A nanobody meets a ubiquitin-like domain

A phenylalanine lies on a strand at the surface of our target, offering a binder an aromatic ring to lean on. The target is a ubiquitin-like domain-containing protein from Clostridia, possibly just one domain of it, and the binder is a nanobody. Nothing here has been tested in a lab: every structure and every change in binding comes from a model.

Target sequence: METIIVELFVPATSSTFDFQLPSTGRVCDIVNEIIRILEATQQNLQFDKELPVLCDLEHGRSLNPAAFIAQTGIHDGSRLMLI

Starting nanobody: EVQLVESGGGLVQAGDSLRLSCTASGRTISNDIIAWFRQAPGKEREFVSVIMVSSGRSDYADSVRGRFSISADSAKNTVYLQMNSLKPEDTAVYYCAVIKNIGSSGSGGVLDADHWGQGTQVTVSS

Predicted complex (target, then binder):
């Protein structure tokens, strides 16, 4: 499985993380995996029932959750935000 | 060239409220992500709150969650930070910034803010 490494700002933690994301699959599935990892590794972090939005900070836009990651222009070193 | 101007700070007592404004000029911010930060003397700048202006989605640092509220008025090109139940620990210079990736090299920081303003001082006495 090919992967990319991104910088992810998570305001709920006031922190930035380096994440290894798959280069394939849908944005929504990738967001769910990110949430699972953050909830498992960060004390007292719980996301609401509504899926957070993954944003591309370079272009100032949210990613479509139904899109495949390959269609988004996200690459190694992309700066993202989960809000 | 975008410029952000913070205003609304002042000296208040614990338990009081203040509303800060972050007004942009040079371009519209309706598609931007705007954040508030603060820096107390001798401390590092810390994240306070963020908003996606287009959708109104927002989030907060734990230290201010439930007390502060961020909002945007796209027509006025302005983001607000409503600060309620202020504590002496909230004393700081408050800054707003556009969150974006600047330059071709990509800095290693989470928030790239080449456009830090002078900020607005908030002082909360007990």
């Amino acid at each position: 499985m090919e992967t990319i490494i991104v910088e992810l700002f998570v305001p709920a933690t006031s922190s930035t993380f380096d994440f290894q994301l798959p280069s394939t699959g849908r944005v929504c599935d990738i967001v769910n995996e990110i949430i699972r990892i953050l909830e498992a590794t960060q004390q007292n972090l719980q996301f609401d029932k509504e899926l957070p939005v993954l944003c591309d900070l370079e272009h100032g836009r949210s990613l479509n959750p139904a899109a495949f990651i390959a269609q988004t222009g996200i690459h190694d070193g992309s700066r993202l935000m989960l809000i | 060239e975008v410029q952000l101007v913070e205003s609304g700070g002042g000296l208040v007592q614990a338990g009081d409220s203040l509303r800060l404004s972050c007004t942009a000029s040079g371009r519209t911010i309706s598609n931007d992500i705007i954040a508030w930060f603060r820096q107390a003397p001798g401390k590092e700048r810390e994240f306070v709150s963020v908003i996606m202006v287009s959708s109104g989605r927002s989030d907060y640092a734990d230290s201010v969650r439930g007390r502060f509220s961020i909002s945007a008025d796209s027509a006025k090109n302005t983001v607000y930070l409503q600060m309620n139940s202020l504590k002496p620990e909230d004393t700081a210079v408050y800054y707003c910034a556009v969150i974006k990736n600047i330059g071709s090299s990509g800095s290693g920081g989470v928030l790239d803010a080449d456009h830090w303003g002078q900020g607005t001082q908030v002082t909360v006495s007990s």

Numbering runs sequentially along each chain, with no antibody scheme. That phenylalanine is the target's F9, and at the outset it meets the nanobody's F47, V110 and L111. The nanobody's I33 and V50 rest on target M81, and its M52 on target C55 and I83. Each design mutates the template, meaning the best nanobody so far.

We begin with D59->T in CDR2. The aspartate rests against the target's P11 and A12 and hydrogen bonds to the A12 backbone. Should the binder carry threonine here, its predicted affinity falls sharply, and the template stays. The model finds no reliable placement for the variant. Short, neutral threonine probably cannot replace the carboxylate's bond to the backbone.

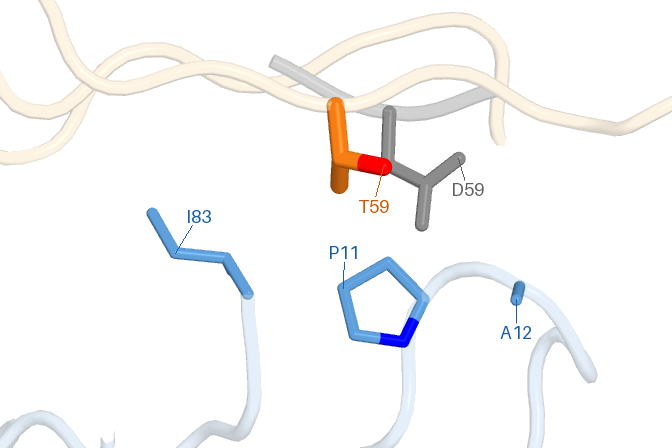
D59->T near target P11, A12 and I83, with the old side chain gray, the new one orange and target residues blue. Each close-up shows one of several predicted models, with close polar atoms joined by dashes; the text follows the consensus of the predictions, so the two can differ.

G109->W changes a CDR3 glycine that grazes the target's E7 and R79. Modelled binding deteriorates badly, so the mutation is dropped. No dependable complex emerges, which suggests the loop has no room here for an indole ring.

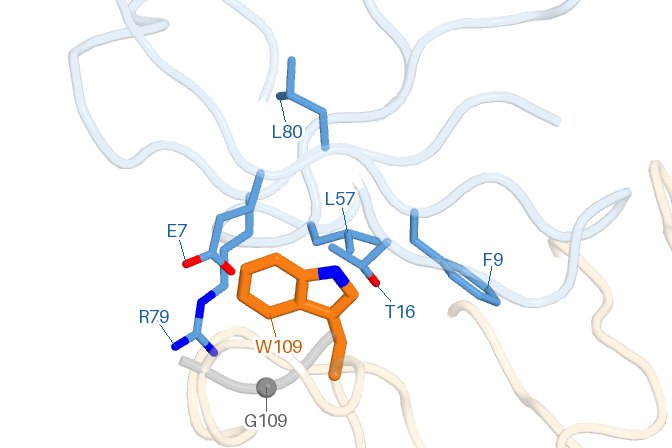
G109->W laid onto the earlier pose, near target E7, F9, T16 and R79.

S54->G removes a CDR2 side chain with no lasting target contact. If we introduce it, the prediction is tighter binding, and this design becomes the template. Glycine makes no lasting contact either, while binder D59 stops leaning on target A12, and binder N101 on target E58 and R79. The contacts do not explain the gain, though glycine may let the loop turn more easily.

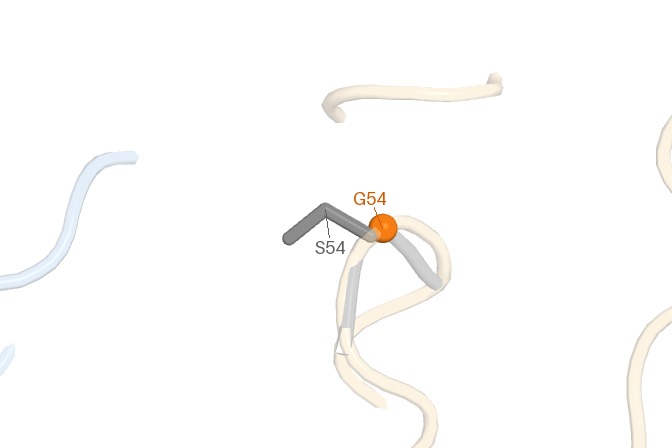
S54->G, with no target residue close enough to draw.

G103->A and L111->M come together in CDR3, where the glycine brushes target R79 and the leucine rests on target F9. With both, computed binding comes out about equal to the template's, and neither is kept. Alanine still brushes R79, while methionine has no persistent contact. Losing that touch on F9 seems tolerable, at least in this pairing.

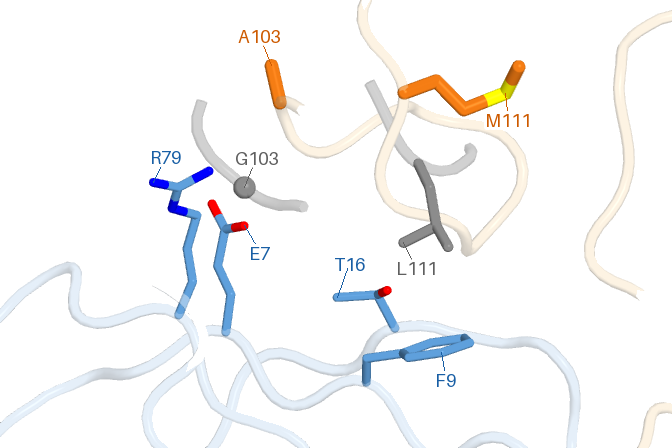
L111->M and G103->A near target E7, F9, T16 and R79.

K100->R swaps a CDR3 lysine that lightly touches the target's L57, E58 and R79. The predicted effect on binding is a reduction, so lysine stays. Arginine grazes only L57 and E58 and forms no salt bridge. Its broader charged head may be harder to accommodate near R79.

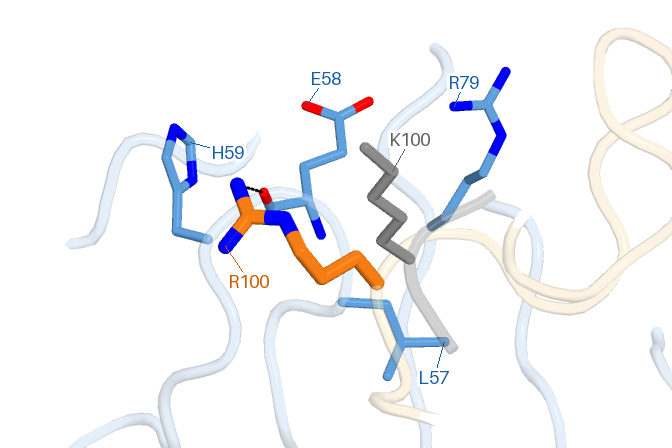
K100->R near target L57, E58, H59 and R79.

The next design pairs D59->S in CDR2 with G108->W in CDR3. The aspartate lies against target P11 and bonds to the A12 backbone, while the glycine has no regular partner. Should the binder carry both, its expected affinity drops steeply, and we discard them. The model cannot settle on a complex. Either the lost carboxylate or the added bulk could be responsible.

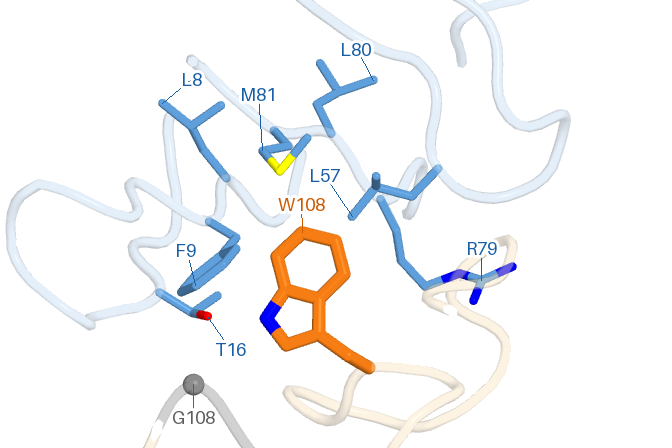
G108->W laid onto the earlier pose, near target F9, T16, L57, R79 and M81.

I102->L reshapes a CDR3 side chain that just reaches target R79. Predicted binding remains comparable, and the template is unchanged. The leucine's backbone hydrogen bonds to R79, but that alone is apparently not enough to help.

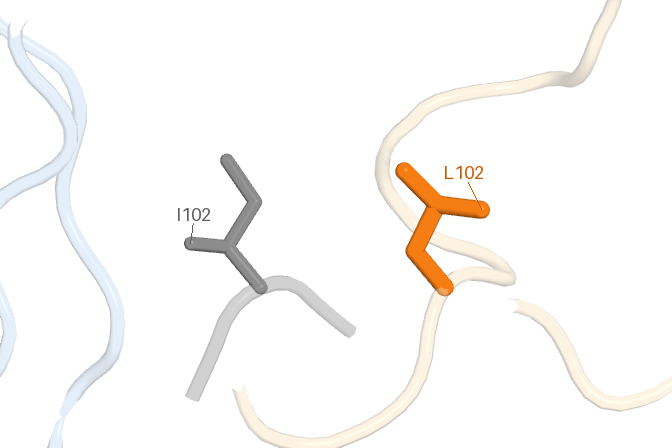
I102->L with the old binder laid onto the new pose and no target residue close enough to draw.

S104->Y replaces a CDR3 serine that has no stable contact with the target. If we introduce tyrosine, the model shows looser binding, so serine stays. The ring finds no partner either. Contacts leave the loss unexplained, although the bulk could disturb the loop's shape.

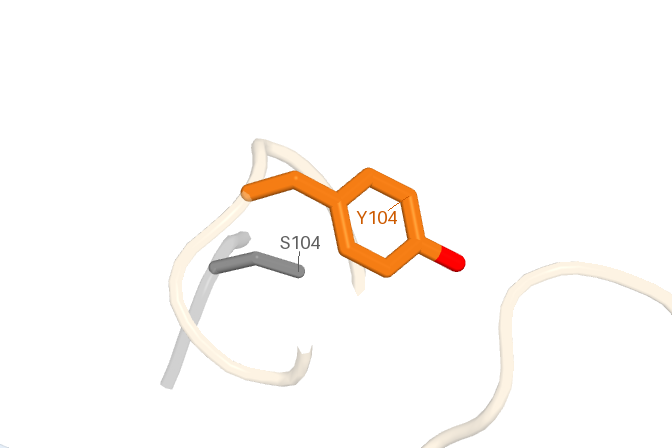
S104->Y with the old binder laid onto the new pose and no target residue close enough to draw.

R57->F alters a CDR2 arginine that forms a salt bridge with target E50, lies along V53 and I83, and hydrogen bonds to the I83 backbone. With phenylalanine, predicted binding comes out far weaker than the template's, and arginine remains. The variant cannot be placed with any certainty. A ring offers hydrophobic surface but neither charge nor hydrogen bond donors, which this corner of the target probably needs.

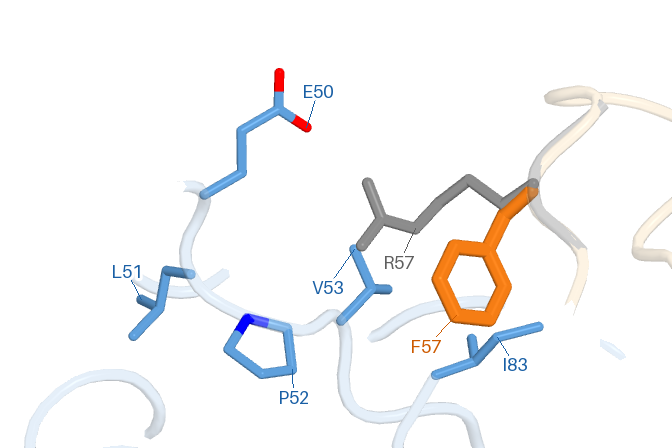
R57->F laid onto the earlier pose, near target E50, L51, V53 and I83.

N101->Y and S104->N share a design in CDR3. N101 skims target R79, and S104 has no consistent contact. Their computed effect is a reduction in binding, and both are set aside. Tyrosine leans on R79 and the new asparagine grazes target T16, but binder L111 leaves target F9. The loop may be shifting unfavorably, though we cannot say which mutation causes it.

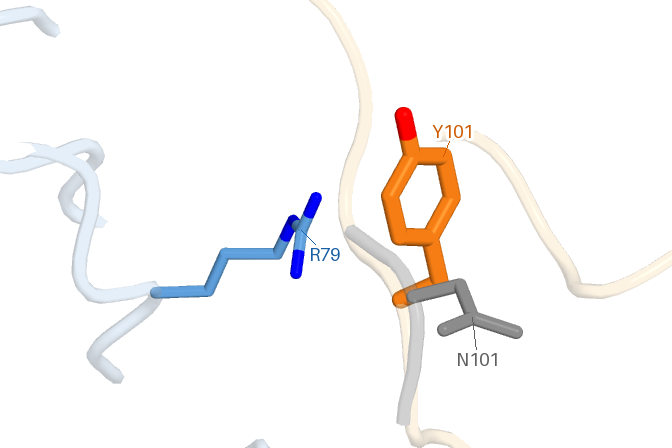
N101->Y beside target R79.

K100->S shortens the CDR3 lysine near the target's L57, E58 and R79. Should the binder carry serine, its predicted affinity holds steady, and we keep the template. Serine brushes target L57, E58 and G60. Taken with the arginine result, this suggests the positive charge contributes little and a larger head group is a burden.

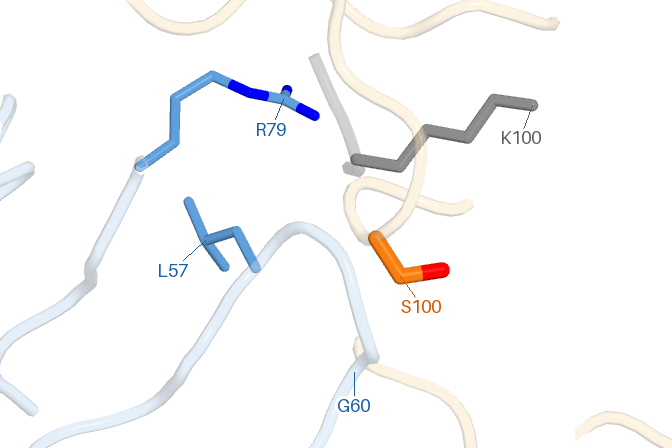
K100->S near target L57, G60 and R79.

I102->M revisits the CDR3 isoleucine at the edge of target R79. Modelled binding deteriorates, so methionine is not adopted. It only grazes target L57 and R79. Since leucine is tolerated, a branched side chain may suit this spot better than a long, flexible one.

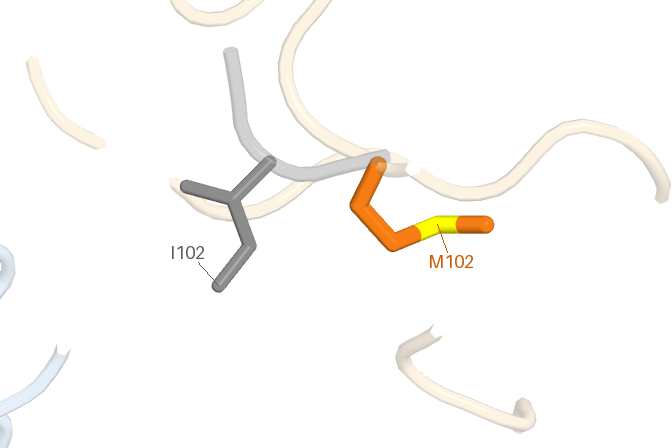
I102->M with the old binder laid onto the new pose and no target residue close enough to draw.

G109->L changes the CDR3 glycine that in this template skims target S14 and T16. If we introduce leucine, we expect looser binding, and glycine stays. Leucine settles on target F9, but binder L111 loses its place there. As with tryptophan, added bulk seems to disrupt the loop's fit.

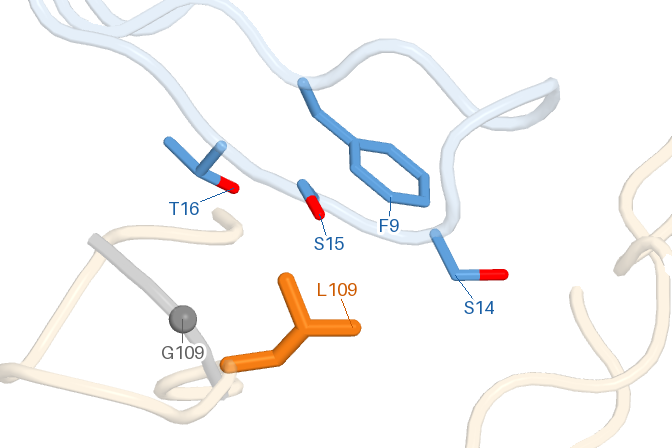
G109->L near target F9, S14, S15 and T16.

V50->I and S58->F both fall in CDR2, where the valine rests on target P11 and the serine just touches target I83. With the pair, predicted binding comes out weaker than the template's, and neither is retained. Isoleucine covers P11 and target M81, binder M52 also reaches M81, and phenylalanine only skims I83. The added contacts do not account for the loss, and the two mutations cannot be separated.

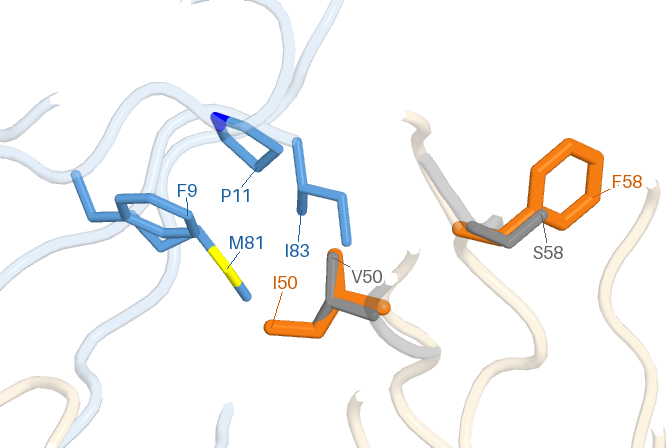
V50->I and S58->F near target F9, P11, M81 and I83.

I102->L returns alongside V110->G in CDR3. The isoleucine grazes target R79, and the valine has no lasting contact in this template. The predicted effect is an improvement, and both enter the template. Leucine now nestles against the target's E7, L57 and R79, glycine skims its F9, S14 and T16, and binder M52 gains target R61. Leucine alone is neutral, so V110->G matters in this pairing, perhaps by freeing the loop to seat the leucine.

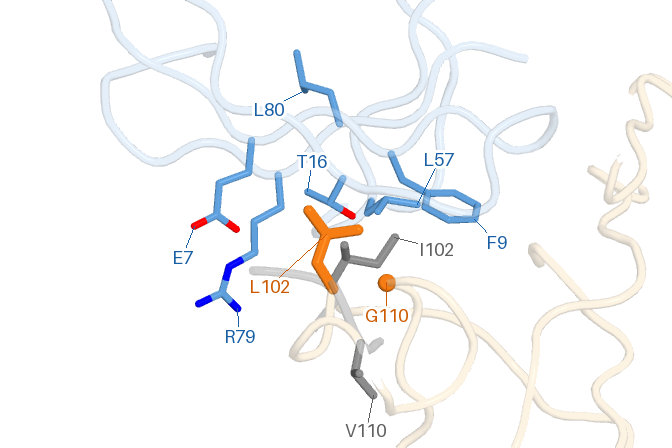
I102->L and V110->G near target E7, F9, T16, L57 and R79.

G109->L is tried on this new template, where the CDR3 glycine brushes target S14, S15 and T16. Should the binder carry it, its computed affinity falls, and the template stands. Leucine again takes target F9 from binder L111. Binder I99 gains target L57, but M52 loses target R61, and L102 trades its snug contact with target R79 for a backbone hydrogen bond. A side chain here again appears to unseat its neighbors.

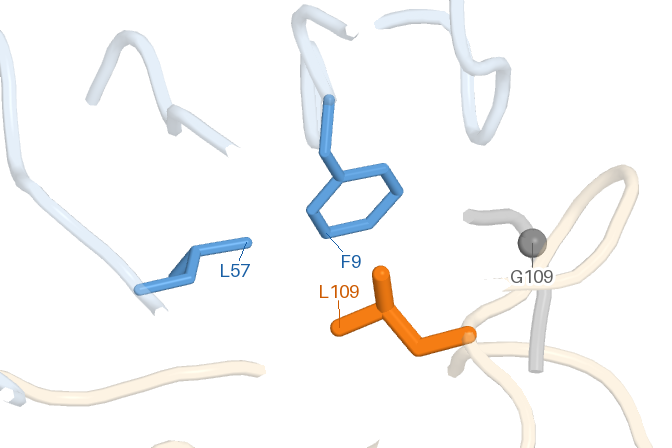
G109->L near target F9 and L57, with the old binder laid onto the new pose.

N101->G removes a CDR3 asparagine that now hydrogen bonds to target R79. Predicted binding improves, and the mutation is kept. Glycine gives up that bond and merely grazes target L57, so its own contacts do not explain the gain. A more pliable backbone may help the neighboring L102, which now also reaches target F9.

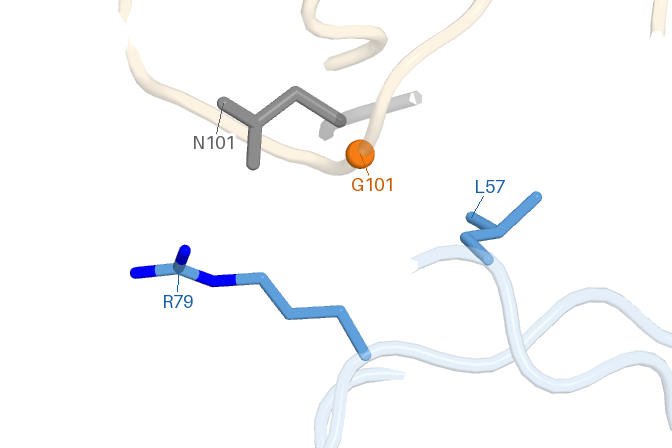
N101->G near target L57 and R79.

That design is the overall best. It carries S54->G, N101->G, I102->L and V110->G, and is predicted to bind far better than the starting nanobody, in a complex the model places with confidence.

Final nanobody: EVQLVESGGGLVQAGDSLRLSCTASGRTISNDIIAWFRQAPGKEREFVSVIMVGSGRSDYADSVRGRFSISADSAKNTVYLQMNSLKPEDTAVYYCAVIKGLGSSGSGGGLDADHWGQGTQVTVSS

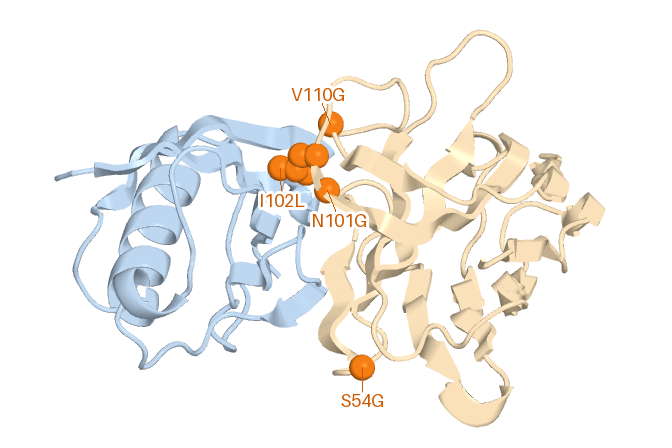
The final complex, with the target pale blue, the binder pale orange and the changed side chains as orange spheres.

For this target, the predictions favor a hydrophobic center with polar anchors. The binder's F47, L102 and L111 gather around target F9, its I33 and V50 cover target M81, and its M52 lies on target C55, R61 and I83. Binder position 57 favors arginine, which pairs with target E50 and bonds to the L51 and I83 backbones. Position 59 favors aspartate beside target P11, even though its bond to A12 is absent from the final model.

Around those anchors, the predictions favor small, flexible residues: glycine at binder positions 54 and 101, glycine at 110 together with leucine at 102, and glycine at 109, whose backbone bonds to target T16. They argue against bulk at 104 and 109, arginine at 100, methionine at 102, and giving up the charged side chains at 57 and 59.